Scientist: The target is an ATPase AAA-type core domain-containing protein from unclassified Bacteroidota, possibly just one domain of it: MSLLSSSRDASSKDVSSAIAYESEAFEQAVDGIDEAIRSGEGAAFFFVGASQEEKQEGLMRLSTPQELNLHRFRVPNLLGERLVETQGHLREAFDHADEGAAVLFFDEADVLFDPSYAEKAGEEDAALSDYFFDRVEAYPGVAIVCFSSQEYVDRLEGHDADVVVEF

The starting binder is a nanobody, numbered sequentially along its chain: QVQLVESGGGLVQAGGSLRLSCTASGYIRGIEYMAWYRQAPGKERELVAAIVSDGSTLYADSVKGRFTISRDNTKNTVSLQMDSLKPEDTAVYYCNAFITGGRFNAERLFWGQGTQVTVSS

Predicted complex (target, then binder):
Amino acid sequence: MSLLSSSRDASSKDVSSAIAYESEAFEQAVDGIDEAIRSGEGAAFFFVGASQEEKQEGLMRLSTPQELNLHRFRVPNLLGERLVETQGHLREAFDHADEGAAVLFFDEADVLFDPSYAEKAGEEDAALSDYFFDRVEAYPGVAIVCFSSQEYVDRLEGHDADVVVEF
Amino acid sequence: QVQLVESGGGLVQAGGSLRLSCTASGYIRGIEYMAWYRQAPGKERELVAAIVSDGSTLYADSVKGRFTISRDNTKNTVSLQMDSLKPEDTAVYYCNAFITGGRFNAERLFWGQGTQVTVSS
């Protein structure tokens, strides 16, 4: 796999490059899922611009080899009125993932960058997204985060995926 | 405890037809989508057809025009009518479904145990 499988290539600082959904690179990432889960290192995928049908096919391809448990959340449904409530909901979502055995799918993640929600929370408009992506990066299984466009991926500071998939 | 149970598999000659059925049972608050996948010996499991709660359908190119997916929401059942069967359709067929039942309207994916379809030439 030519992808940045751990983003720790010492000879290059190239961050995760986007790969096409219908590519050999994506197929190779899929082949690596079993080891990512077994090792406890996990894998984080960002899906960018996928239709509902494409999201479903992508989830199937990612989960099919193992018949894994898959949990799908719409991120807006996880949001509370206060940041601490939202963090509690996110903690609960990750805690139910059976120590990394479940594939977690977070749809509609654009909302994490909604300025009106950050203003409502009051203090740190980046705190919610930082908490969420810290949990994604620490998750020992496979996590998939869906964005409607590349602009949201570009707005991440200090966070990255193992694989960014463009549809 | 939610379970998906498939039926309708069997042996059929090329050109023939089979109808697969899959019923979800247990505590179910809603089903976002149901689908059929298949896995031939030595091959990866692949999507055959899917049907979403709004009635939208998706078919693999290899089965378009020959297979028809339908669902009965009152019985939580998905069916796959398979016509003009070819030997290359031989596989174990699995249904799956995204079933709503968790907090935050979370959906979980459940798989059936599979049913064998064998198409002889």

Where does it sit?

Colleague: Its CDR3 loop runs along a target strand, with binder E107 and L109 making backbone hydrogen bonds to target R72 and L70. Binder F104 rests against target L78, H89 and E92, while binder Y33, Y37 and W111 meet the target helix carrying Q56 and M60. These structures, and every binding outcome, are computed rather than measured.

Scientist: Does the variant with T57K and A106V lose or gain affinity relative to the start?

Colleague: It gains a great deal of predicted affinity and becomes the running best. In CDR3, valine keeps alanine's contact with target F73 and also reaches H96, plausibly filling space between the rings. Binder R108 gains a salt bridge to target E99. Position 57 in CDR2 has no stable contact before or after, but neither change is tried alone.

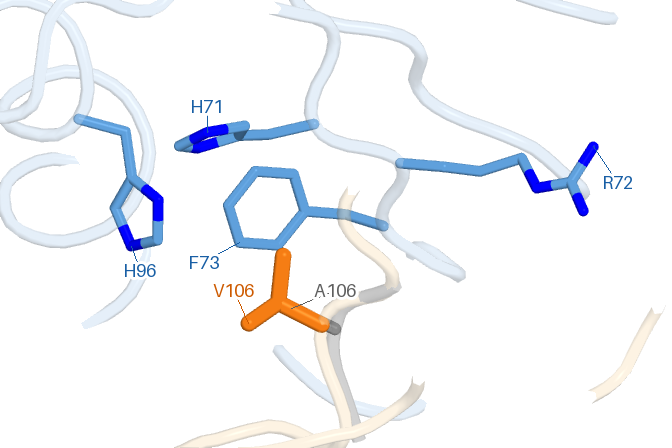
A106V is shown with the old side chain gray, the new one orange, and target H71, R72, F73 and H96 blue. Throughout, dashed lines are the polar contacts of just the one model drawn; the text follows the consensus of the predictions, so the two can differ.

Scientist: How does E107Q alter the way the binder recognises the target?

Colleague: Predicted recognition worsens, so glutamate stays. Glutamine keeps the backbone pairing with target R72 but turns the salt bridge into a hydrogen bond. Losing that charge attraction may be the cost in this setting, though contacts around target M60 also rearrange.

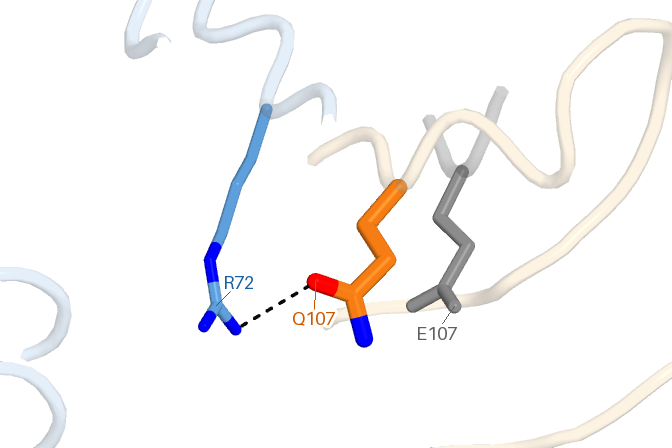
E107Q is shown beside target R72.

Scientist: What's the likely effect of F104V?

Colleague: A large predicted loss in binding. Phenylalanine lies against target N77, L78, H89 and E92, with a backbone hydrogen bond to N77. Valine holds none of these, and the binder shifts position. It is probably too short to span that surface.

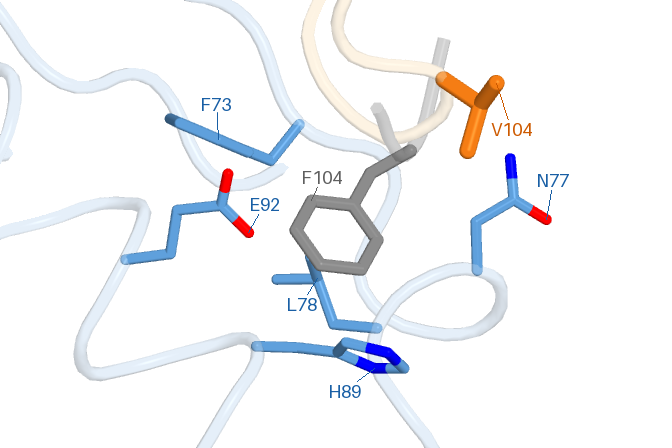
F104V is shown with target F73, N77, L78, H89 and E92.

Scientist: Does L58I with F104M lose or gain affinity?

Colleague: It loses heavily in predicted affinity. Binder L58 in CDR2 touches target E53, and F104 fills the patch around target L78, but the variant cannot be placed reliably, so its contacts are unknown. Flexible methionine may be a poor substitute for a flat ring, though L58I could contribute.

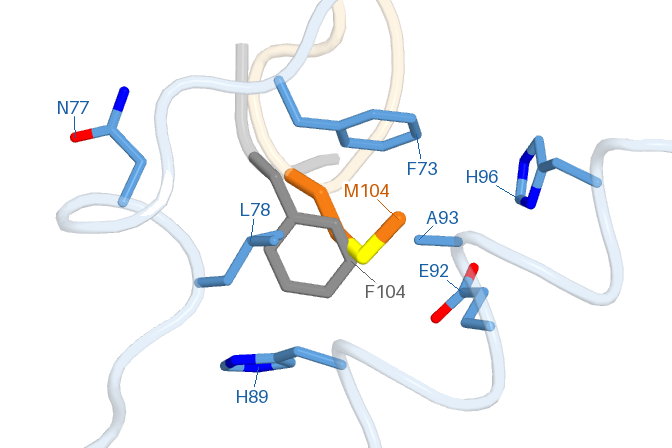
F104M is shown among target residues including L78, H89 and E92.

Scientist: How does L58K alter recognition?

Colleague: Modelled recognition improves, and this variant becomes the running best. Leucine merely rests against target E53, whereas lysine forms a salt bridge with it. A positive tip seems to suit this acidic part of the helix better than a hydrocarbon does.

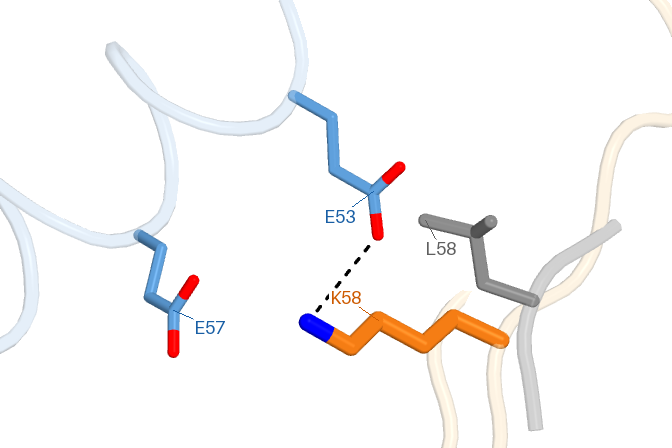
L58K is shown with target E53 and E57.

Scientist: What's the likely effect of K58H with R103Y?

Colleague: Binding is expected to fall sharply. Histidine still touches target E53, but without the salt bridge. In CDR3, tyrosine trades arginine's bridge to target E92 for a hydrogen bond to H71 and packing on F73 and H96. Those contacts apparently cannot repay the lost charge pairs.

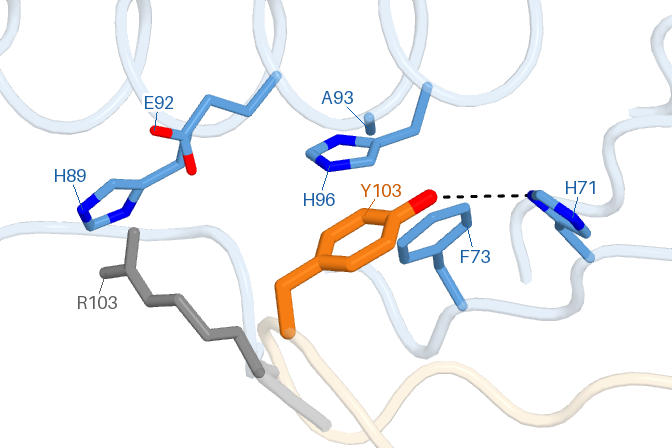
R103Y is shown with target residues including H71, F73, E92 and H96.

Scientist: Does R103K with R108T lose or gain affinity against the running best?

Colleague: It loses predicted affinity. Lysine preserves the salt bridge to target E92. Threonine stays against target H71 and hydrogen-bonds to it, but arginine's bridge to target E99 is gone. That loss is a plausible cause, although the changes are not separated.

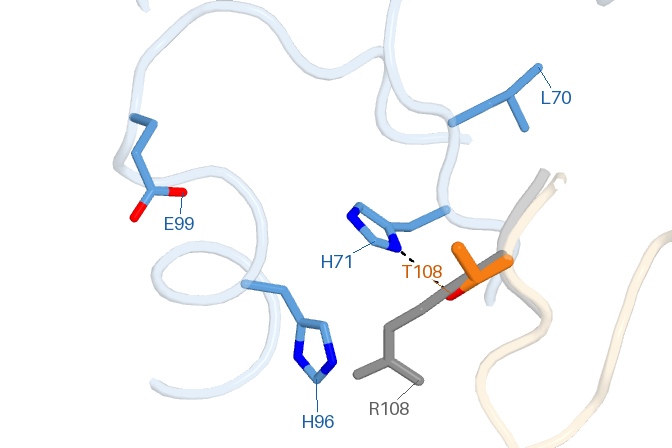
R108T is shown with target L70, H71, H96 and E99.

Scientist: How do K58R and R108Y alter recognition?

Colleague: Predicted recognition becomes far worse. Arginine at 58 retains the bridge to target E53, while tyrosine at 108 keeps contact with target H71 but gives up the bridge to E99. Binder F104 and V106 also lose some packing. Again I suspect the missing charge, without being able to clear K58R.

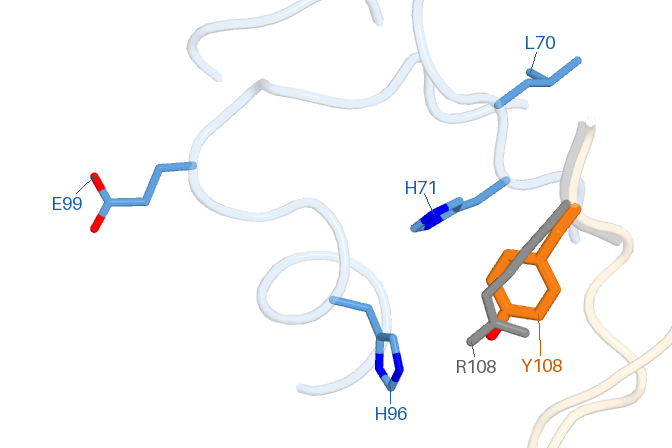
R108Y is shown beside target L70, H71, H96 and E99.

Scientist: What's the likely effect of E32D?

Colleague: No real change in binding is predicted, and E32 stays. Neither acid makes a lasting target contact from this CDR1 position, so shortening it probably has little to disturb.

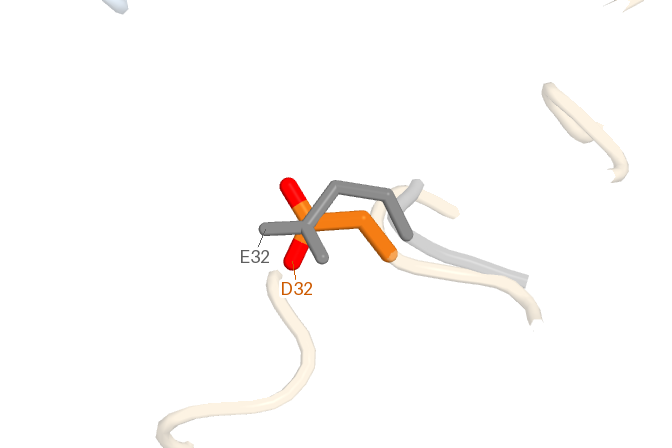
E32D is shown with no target residue close enough to draw.

Scientist: Does E107T with R108S lose or gain affinity?

Colleague: Its computed affinity drops steeply. The backbone pairing with target R72 survives, and serine hydrogen-bonds to target H71, but the salt bridges to R72 and E99 disappear. So does binder K58's bridge to target E53. Keeping the backbone in register seems insufficient with these short, neutral side chains.

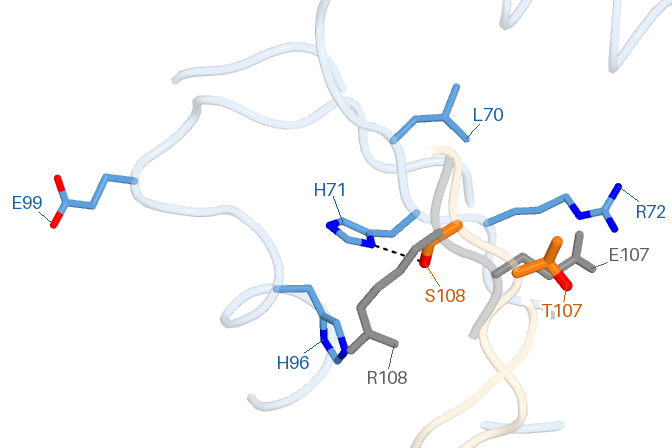
E107T and R108S are shown with target residues including H71, R72 and E99.

Scientist: How does F98L combined with E107Q alter recognition?

Colleague: Predicted recognition improves, and both changes enter the running best. In CDR3, F98 lies against target Q56, L59, M60, L70 and R72, whereas leucine only grazes L59 and R72. Glutamine keeps the backbone pairing with target R72 without the salt bridge. Meanwhile, binder E32 gains a hydrogen bond to target Q56, and binder Y33 and Y37 engage target M60 through packing and a bond to its backbone, respectively.

Since E107Q alone is unfavorable, the smaller leucine may let the binder settle differently against the helix. But those M60 contacts also appear with E107Q alone, so they don't fully explain the gain.

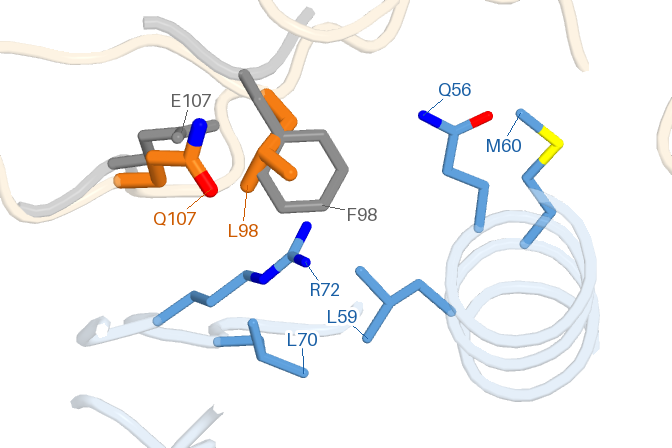
F98L and E107Q are shown with target Q56, L59, M60, L70 and R72.

Scientist: What's the likely effect of Q107R with L109I?

Colleague: A large loss in predicted binding. The original residues pair with the target backbone at R72 and L70, and the leucine nestles against target L68 and L70. No dependable arrangement emerges for the variant. Arginine might repel target R72, and isoleucine's branching might fit poorly, but both are guesses.

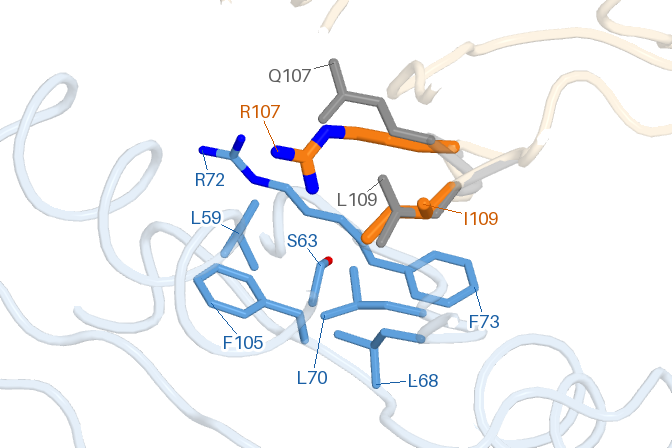
Q107R and L109I are laid onto the earlier design's pose, with target residues including L68, L70 and R72.

Scientist: Does E32N with L98N lose or gain affinity?

Colleague: It is predicted to lose a great deal. Binder E32 hydrogen-bonds to target Q56, and L98 sits lightly by target L59 and R72. The variant's placement is too uncertain to show what replaces them. A polar amide at 98 could be costly near hydrophobic residues, but either change may be responsible.

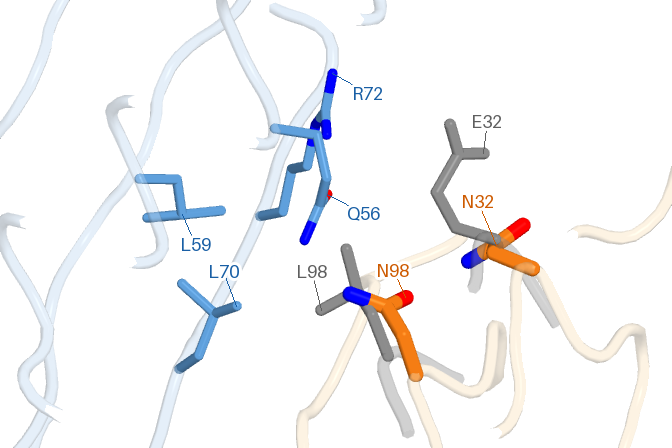
L98N and E32N are shown with target Q56, L59, L70 and R72.

Scientist: How does Y33D alter recognition?

Colleague: Modelled recognition worsens greatly. This CDR1 tyrosine covers target L59 and M60, whereas aspartate touches and hydrogen-bonds to target Q56, which loses its bond to binder E32. As a lone change, it suggests that this hydrophobic face needs a broad side chain more than a small, charged one.

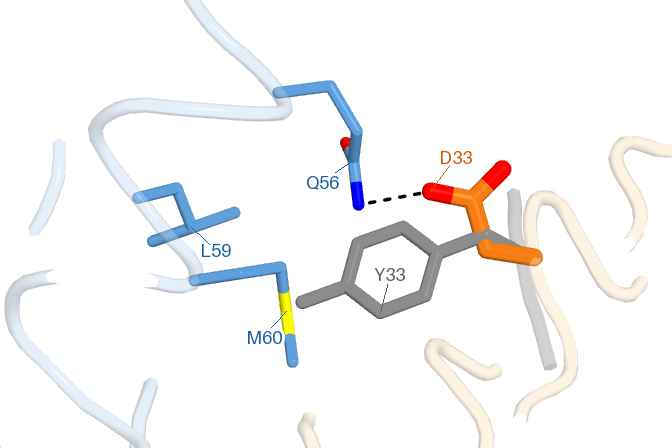
Y33D is shown with target Q56, L59 and M60.

Scientist: What's the likely effect of K58P?

Colleague: A loss in binding is expected. In the running best, lysine bridges to target E53 and E57 and leans on M60. Proline only brushes E53. It lacks both reach and charge, which fits the earlier advantage of lysine over leucine.

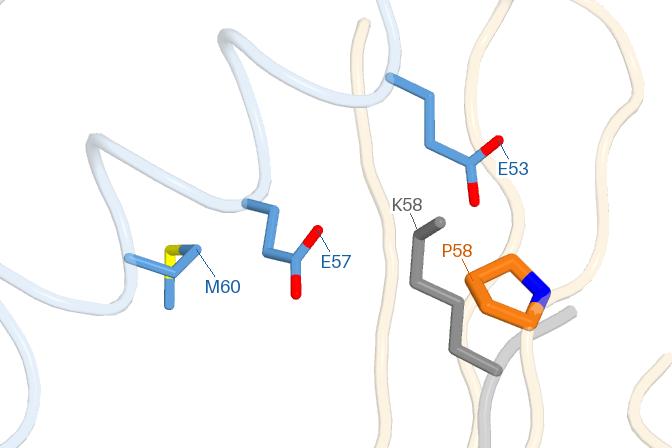
K58P is shown with target E53, E57 and M60.

Scientist: Does F104K with N105L lose or gain affinity?

Colleague: Predicted affinity falls a long way. Lysine leaves the patch phenylalanine occupies, and the binder shifts. At binder position 105, asparagine hardly meets target N77, while leucine settles onto N77, L78 and H89. A neighbouring leucine apparently cannot stand in for the ring.

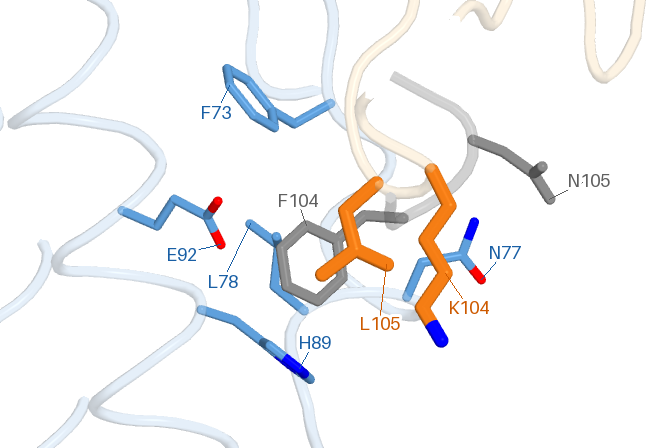
F104K and N105L are shown with target F73, N77, L78, H89 and E92.

Scientist: How do V52T and L109Y alter recognition?

Colleague: Computed recognition is much worse. Binder V52 in CDR2 touches target Q56, and L109 fits against target L68 and L70, but the variant has no trustworthy pose to compare. Tyrosine may be too bulky beside the strand, though the added polarity at 52 could also matter.

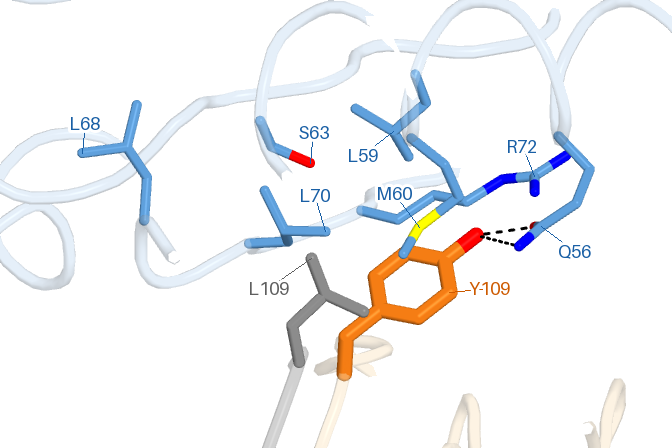
L109Y is shown among target residues including L59, S63, L68 and L70.

Scientist: What's the likely effect of Y33H with V106L?

Colleague: A large predicted drop in binding. Histidine touches target Q56 instead of tyrosine's L59 and M60, much as aspartate does. Leucine keeps valine's contact with target F73 but exchanges H96 for H71. Poorer packing at either site could account for it.

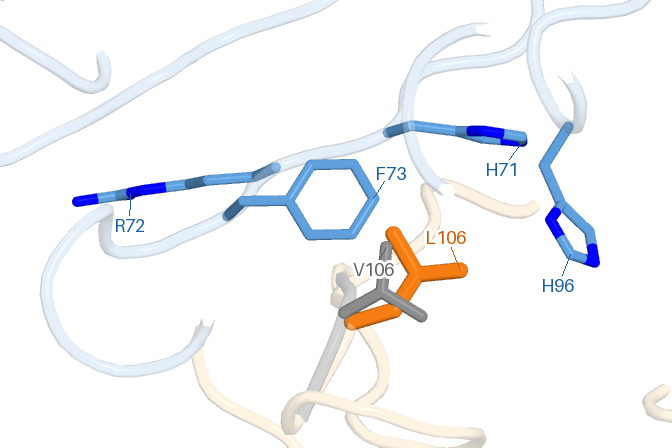
V106L is shown with target H71, R72, F73 and H96.

Scientist: Which design is best overall?

Colleague: The one carrying T57K, L58K, F98L, A106V and E107Q. Its interface is confidently modelled, and its predicted binding is far better than the start's. Its sequence is: QVQLVESGGGLVQAGGSLRLSCTASGYIRGIEYMAWYRQAPGKERELVAAIVSDGSKKYADSVKGRFTISRDNTKNTVSLQMDSLKPEDTAVYYCNALITGGRFNVQRLFWGQGTQVTVSS

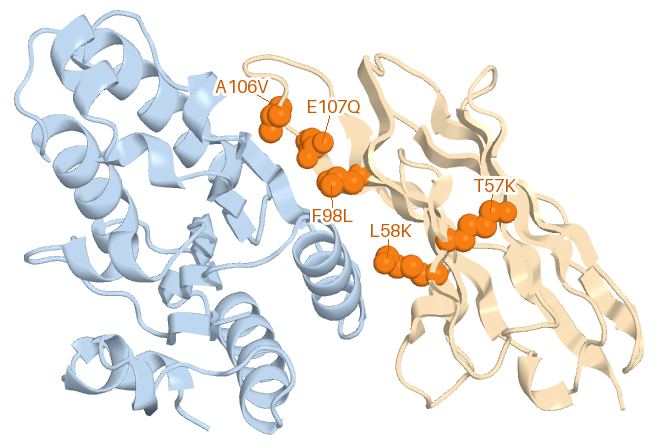
The final complex shows the target in pale blue and the binder in pale orange, with side chains that differ from the start as orange spheres.

Scientist: What does this target want from a binder?

Colleague: The predictions favor a CDR3 that pairs its backbone with target L70 and R72, supported by closely fitting hydrophobic side chains. That means binder F104 against target L78 and H89, binder V106 against target F73 and H96, and binder L109 against target L68 and L70. On the helix, they favor binder Y33 over target L59 and M60.

Around that core, they favor long, positive side chains at binder 58, 103 and 108, facing target E53 and E57, E92, and E99, respectively. The evidence is cleanest at 58, which is changed on its own. Leucine at 98 and glutamine at 107 are supported only as a pair.

They argue against removing the ring at 104, putting a small polar residue at 33, or neutralising those positive charges. Even modest swaps at 106 and 109 deserve caution, though they appear here only alongside other changes.